Substitutions in a minibinder against carboxylesterase NlhH

The target is carboxylesterase NlhH from Pseudomonas aeruginosa.

Target sequence: MPACRQALSLGELDEALDGRRLLVAGDSAGGNLAAALCLALRDSGAPSPAAQILLYPLLSAAPSPSRIDCADAPLLGLGDVQACLDAYLPLAALHRQPLALPLEAADFTGLPPAFVAVAEFDPLRDDGERYGAALRAAGGEAGFYPGSGLVHGCLRGHGIDEVEALHEALRRAVQGFLAEDSGER

Starting binder sequence: MSYEEIIEKLKELIEKYLKKGKKAIVYFEFLDNKFFFAVFVNGKIEVYIYSKDGELIEKIRED

Predicted structure:
């Protein structure tokens, strides 16, 4: 079951289907898929989702300060990141391809607005931060949730104030993205 | 199934929903070497589970 089910499955999808709004979302390697899909749709000239929602996403295989600083972080350390890359993208040539690792992209124009959340104690923190920055530098929109006090995979936790705050921020972002074109053209 | 083939399957699924004009959220996870695609539409959840090789293992409807 998706970790964000509570925040994403609330009645934000009501019967008033006045727009063609699709959001893509994911956490960790699922965040990679969401971002990569947006790149693939753009590159093929297909219609884009209304937004991408990226939760502590895996977007690079390159070294980064957070990978070093959080190498021994709880729940996901640097060794776990490498194991995930080996399982998810076993061919080393994929590690340089934007459709496999979105931070390899040379062009961040024409991508959907994003909500990017990272966790402070996470080797992948810089991936999300850099992706949001790249979108903004290209003139796009990227909301950023810094995740102070959070760890990788934190959305699976319950009864923790910092996790509940992230759920609420995510709910507001989803509601905002789904409402943007309703009634406006 | 290569990663590129998985992306192509996802493009086809997304284009289908984009053309239908319905509000939807598609949520992706990779867990235990499987891909999970949760589609939230009209207050319902459908989960598609694919093997790492891209074969559909299971489809779950949650009412």
């Amino acid at each position: 079951m998706p970790a964000c089910r509570q925040a994403l499955s609330l009645g934000e999808l009501d019967e008033a289907l006045d727009g063609r709004r699709l959001l893509v979302a994911g956490d960790s390697a699922g965040g990679n898929l969401a971002a990569a899909l947006c790149l693939a749709l753009r590159d093929s000239g297909a219609p884009s989702p209304a937004a991408q929602i990226l939760l502590y996403p895996l977007l690079s295989a390159a070294p980064s300060p957070s990978r070093i600083d959080c190498a021994d972080a709880p729940l996901l350390g640097l060794g776990d990141v490498q194991a995930c890359l080996d399982a998810y993208l076993p061919l080393a040539a994929l590690h340089r391809q934007p459709l496999a690792l979105p931070l390899e992209a040379a062009d961040f124009t024409g991508l959907p607005p994003a909500f990017v959340a990272v966790a402070e104690f996470d080797p992948l923190r810089d991936d999300g931060e850099r992706y949001g920055a790249a979108l903004r530098a290209a003139g796009g929109e990227a909301g950023f949730y810094p995740g102070s006090g959070l760890v990788h995979g934190c959305l699976r936790g319950h009864g923790i104030d910092e996790v509940e705050a992230l759920h609420e921020a995510l709910r507001r972002a989803v509601q905002g993205f789904l409402a943007e074109d309703s009634g406006e053209r | 199934m290569s990663y590129e083939e998985i992306i192509e399957k996802l493009k086809e699924l997304i284009e289908k929903y984009l053309k239908k004009g319905k509000k939807a959220i598609v949520y992706f996870e990779f867990l235990d070497n499987k891909f999970f695609f949760a589609v939230f539409v009209n207050g319902k959840i459908e989960v598609y589970i694919y093997s790492k090789d891209g074969e559909l293992i299971e489809k779950i409807r949650e009412d």

All structures and changes in binding described here are computed predictions, not measurements.

Round 1. The substitution F40->I falls in the binder's second strand, where the phenyl ring rests against target R5 and L8. Predicted affinity is maintained relative to the starting design, which is kept. Isoleucine only grazes L8, and binder A38 loses contact with target P2, so these contacts appear to contribute little.

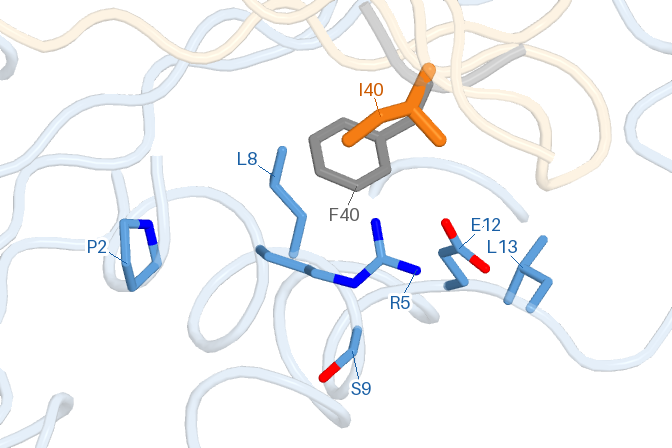
F40->I near target R5 and L8, with the old side chain in gray, the new one in orange and target residues in blue. Here and below, any dashes link polar atoms that lie close in one sampled model; the description keeps to bonds found in a majority of the models.

Round 2. E29->M replaces a first-strand glutamate that touches target P2, hydrogen-bonds to the A3 backbone and forms a salt bridge with R156, while lying near the like-charged D27. Predicted binding holds steady, and E29 stays. Methionine contacts target C4 instead. Relief from charge repulsion may offset the lost polar bonds.

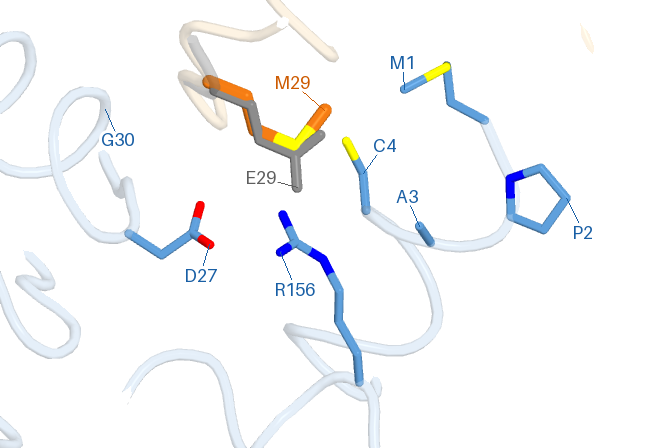
E29->M with target P2, A3, C4, D27 and R156.

Round 3. F40->L puts leucine in place of the ring that meets target R5 and L8. The complex is predicted to form as readily as before, and the substitution is set aside. Leucine merely brushes target L17, again suggesting that the ring's contacts are dispensable.

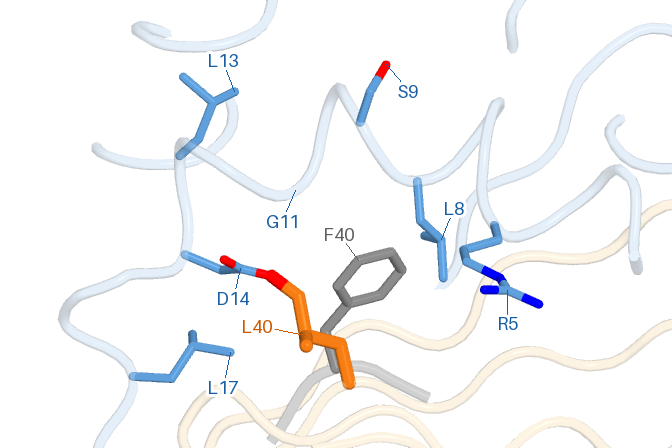
F40->L with target R5, L8 and L17.

Round 4. F28->Y adds a hydroxyl to a first-strand ring that lies among target V24, G30, L33, A34 and L37, its backbone hydrogen-bonded to that of A25. The prediction is for a probably worse binder, so F28 remains. The variant has no reliably modelled placement. This nonpolar site may have neither room nor a bonding partner for the hydroxyl.

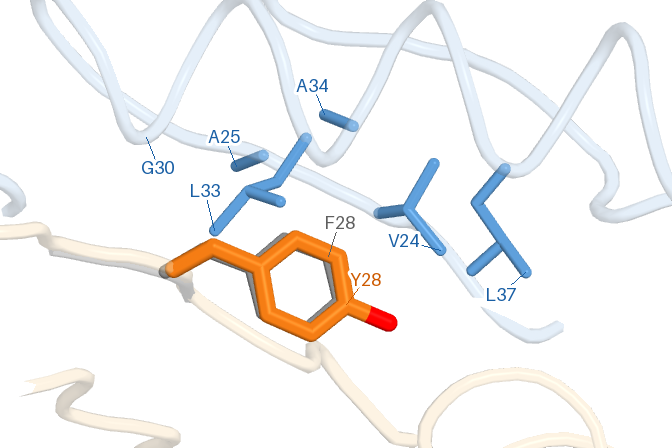
F28->Y with target V24, G30, L33, A34 and L37.

Round 5. F40->Y makes the same chemical change at the binder ring beside target R5 and L8. Predicted affinity matches that of the best design so far, which is retained. Tyrosine trades those neighbors for target L10, touching it and hydrogen-bonding to its backbone. Position 40 seems to accommodate varied large side chains.

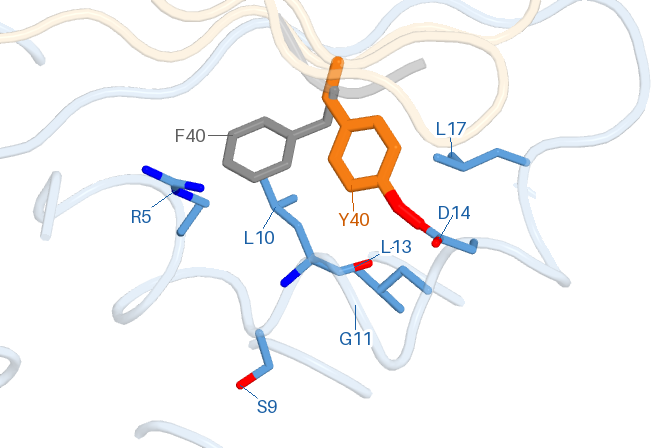
F40->Y with target R5, S9 and L10.

Round 6. L18->N replaces a leucine in the binder's helix that leans on target L22, P47 and S48. The computed verdict on binding is unchanged, and L18 stays. Asparagine makes only glancing contact with target G19 and L22. Elsewhere, binder I7 and L10 reach target A36 and L33, respectively, which may compensate.

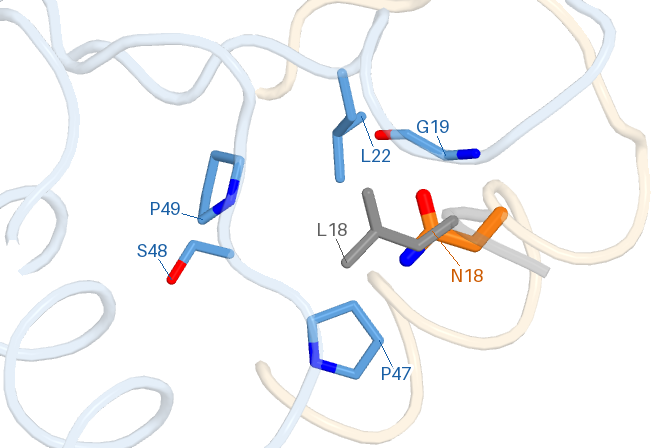
L18->N with target G19, L22, P47 and S48.

Round 7. F28->K exchanges the binder ring seated among target V24, G30, L33, A34 and L37 for a charged chain. The complex is predicted to form far less readily, and the substitution is dropped. No dependable binding geometry emerges. Burying a charge among these nonpolar residues is probably costlier still than burying a hydroxyl.

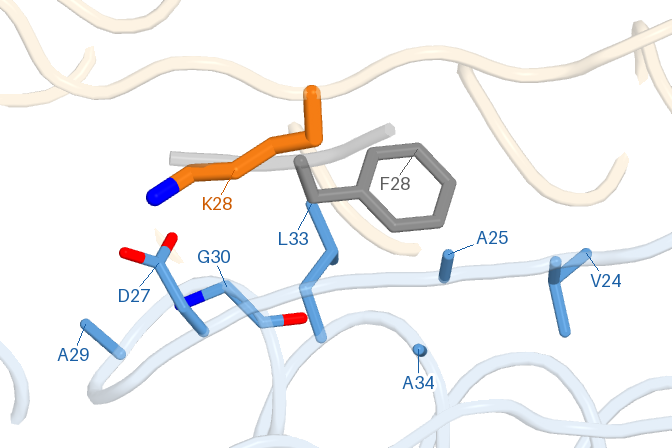
F28->K with target V24, G30, L33 and A34.

Round 8. I14->K alters a helix residue that contacts target L22 and L37. By prediction this is probably a weaker binder, and it is not kept. Lysine finds no lasting partner, while binder K11 loses target L37 and L41, and binder Y3 loses target Y88. A charge facing the leucines seems to unsettle the helix's fit.

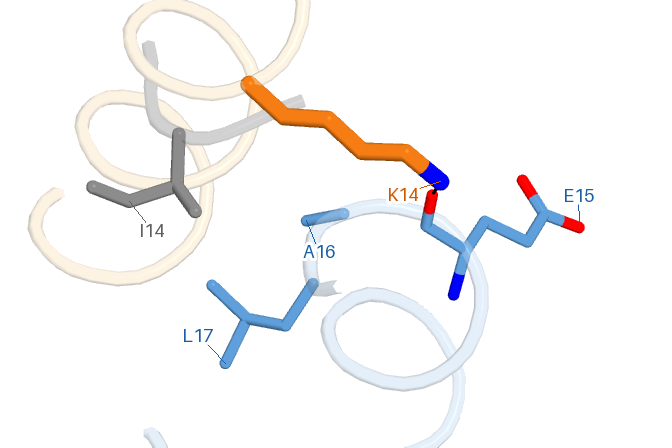
I14->K with target E15, A16 and L17, the old binder superimposed on the new pose.

Round 9. F35->K replaces a second-strand ring that lies against target L33 and Y88. Predicted affinity decreases, so F35 remains. Lysine keeps contact with Y88 but not L33, and binder F28 loses target V24. Although binder F30 gains target G30 and L33, this apparently cannot make up for the missing ring.

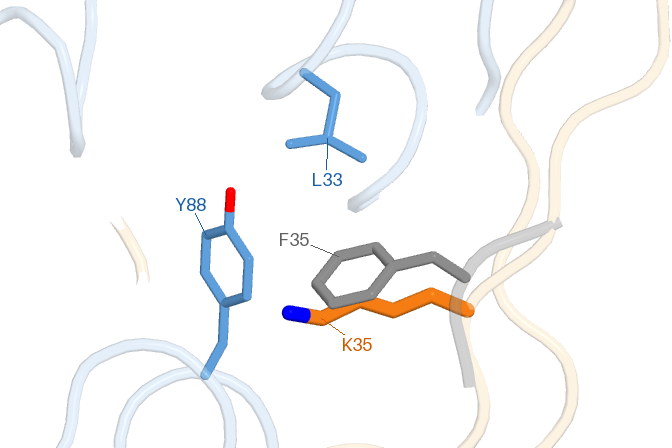
F35->K with target L33 and Y88.

Round 10. F35->Q puts a neutral, polar side chain in place of the same ring against target L33 and Y88. Predicted binding worsens, and the substitution is discarded. The modelled position of the binder is uncertain. Since both lysine and glutamine fall short, the likely problem is loss of a broad hydrophobic face, rather than charge alone.

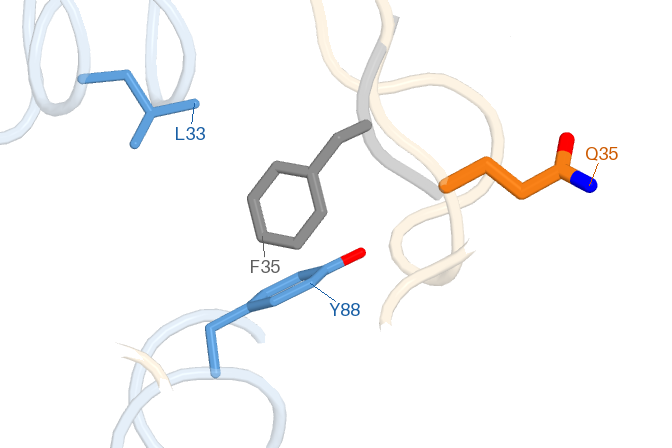
F35->Q with target L33 and Y88.

Round 11. V26->I lengthens a first-strand residue whose contacts are backbone hydrogen bonds to target L23 and A25. The complex is predicted to form more readily, and this becomes the best design so far. Isoleucine preserves those bonds and reaches target L22, while binder I14 gains target L41. The extra carbon probably adds hydrophobic contact while retaining the beta branching that suits a strand.

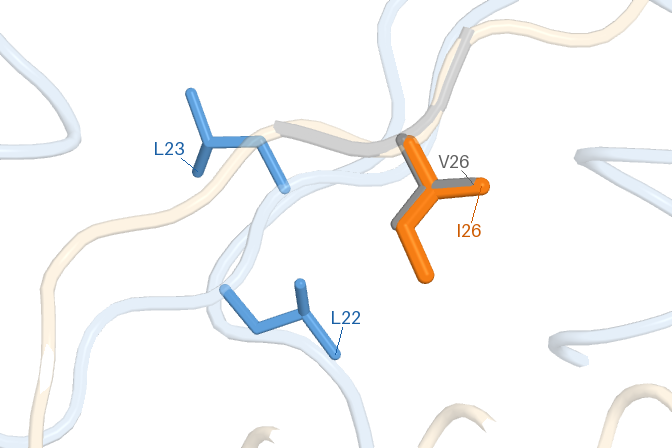
V26->I with target L22 and L23.

Round 12. F28->V, made with I26 in place, shrinks the side chain that contacts target V24, G30, L33, A34 and L37. The prediction is for a probably much better binder, and V28 is carried forward. Valine keeps the backbone pairing with A25 but touches only G30 and L33. Binder I6 gains target L33 and binder A24 gains target L22, although binder Y3 and K11 lose hydrogen bonds. The contacts alone do not explain so large a gain; a compact, nonpolar, strand-favoring residue may relieve crowding.

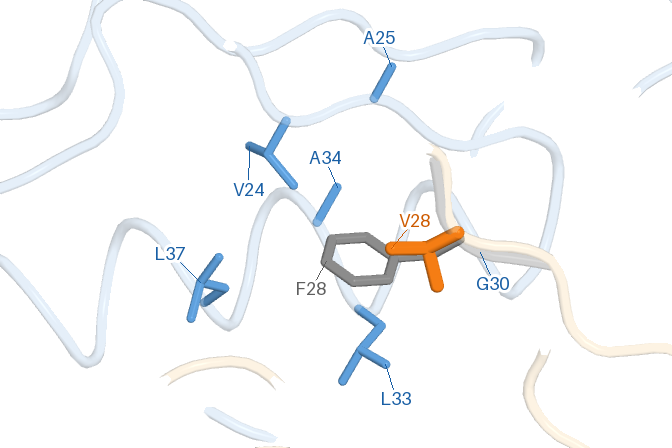
F28->V with target V24, A25, G30, L33 and L37.

Round 13. K23->P changes a binder loop residue that now touches target L13, R21 and L178. Predicted affinity stays level with the best design so far, which keeps K23. Proline contacts target L17 instead, suggesting that this loop can change partners at little cost.

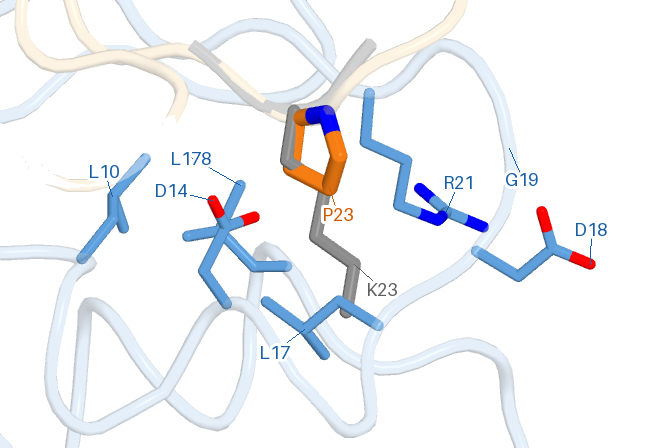
K23->P with target L17, R21 and L178.

Round 14. F35->Y adds a hydroxyl to the binder ring against target L33 and Y88. The computed verdict on binding is steady, and F35 is retained. Tyrosine keeps both contacts. Set beside lysine and glutamine, this suggests that the ring is what matters and that a polar tip is tolerated.

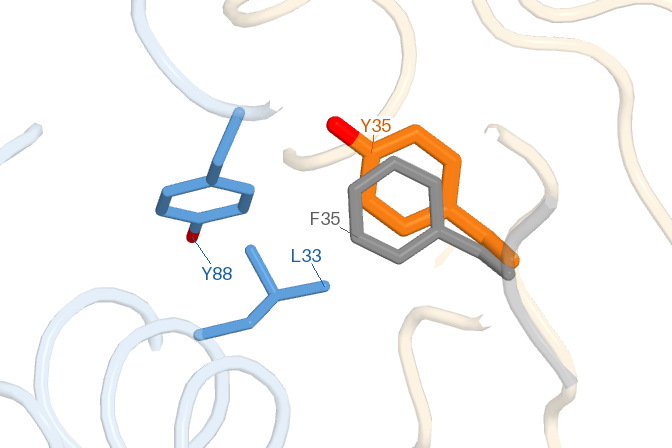
F35->Y with target L33 and Y88.

Round 15. Y27->P replaces a first-strand tyrosine that contacts target P2, C4, L8, A25, G26 and L55 and both touches and hydrogen-bonds to D27. The complex is predicted to form far less readily, so Y27 stays. No trustworthy arrangement is found. Proline removes the ring and probably distorts the pairing strand as well, and the two effects cannot be separated here.

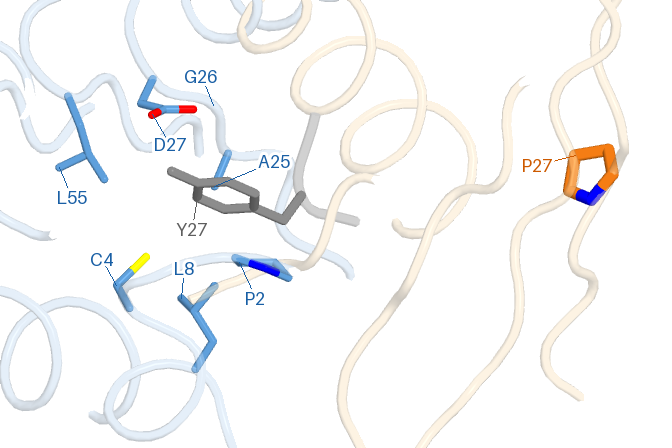
Y27->P, overlaid on the earlier design's pose, with target P2, C4, L8, D27 and L55.

Round 16. L10->I shifts the branch point of a helix side chain that rests on target L33 and L37. By prediction this is probably a much worse binder, and it is dropped. Isoleucine touches the same leucines, though binder I25 and I45 lose target V174 and M1, respectively. These small changes hardly account for the result; the new shape may fit the binder's own helix or core less well.

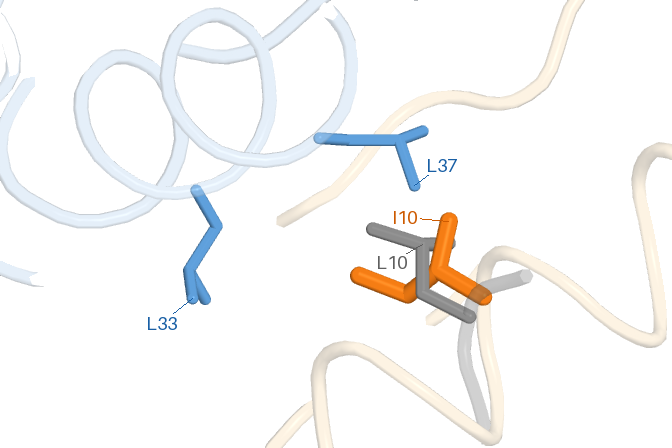
L10->I with target L33 and L37.

Round 17. I14->V trims a carbon from the helix residue facing target L22 and L37. Predicted affinity increases, and V14 joins I26 and V28 in the best design so far. Valine holds both contacts, and binder I7 gains target L99. Given the result with lysine, the site seems to need a nonpolar group, and a smaller one may let the helix settle better.

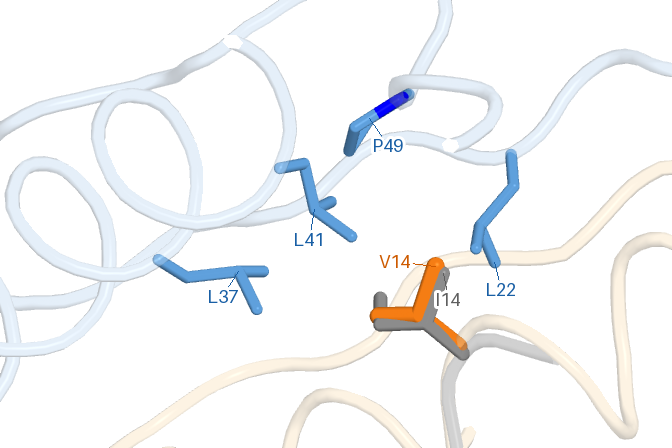
I14->V with target L22, L37 and L41.

Round 18. A38->N enlarges a second-strand residue that touches target P2. Predicted binding is unchanged, and A38 stays. Asparagine also touches P2 but adds no hydrogen bond to the target, which may be why it brings no benefit.

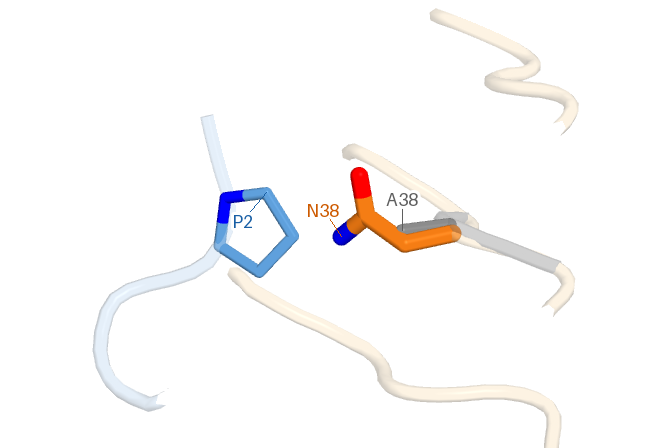
A38->N with target P2.

The best design overall carries V26->I, F28->V and I14->V. It is predicted to bind far better than the starting design, with a confidently modelled interface.

Final binder sequence: MSYEEIIEKLKELVEKYLKKGKKAIIYVEFLDNKFFFAVFVNGKIEVYIYSKDGELIEKIRED

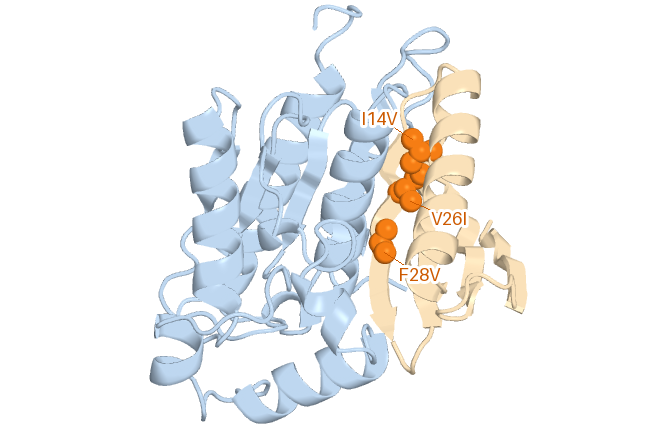
The whole final complex, with the target in pale blue, the binder in pale orange and the side chains that differ from the start as orange spheres.

For this target, the predictions favor a binder strand that pairs through its backbone, at positions 24, 26 and 28, with target R21, L23 and A25. Along that strand they favor isoleucine at 26 to reach target L22, the retained tyrosine at 27 beside target D27, and compact valine at 28 against target G30 and L33. The binder's helix does best covering target L22, L33 and L37 with leucine at 10 and valine at 14. Position 35 calls for an aromatic ring against target L33 and Y88.

Binder positions 18, 23, 29, 38 and 40 tolerate the substitutions tried, without predicted gain. The predictions argue against lysine at 14, 28 or 35, tyrosine at 28, glutamine at 35, proline at 27 and isoleucine at 10. At the nonpolar center of this interface, they favor a well-fitted side chain over one that simply touches more of the target.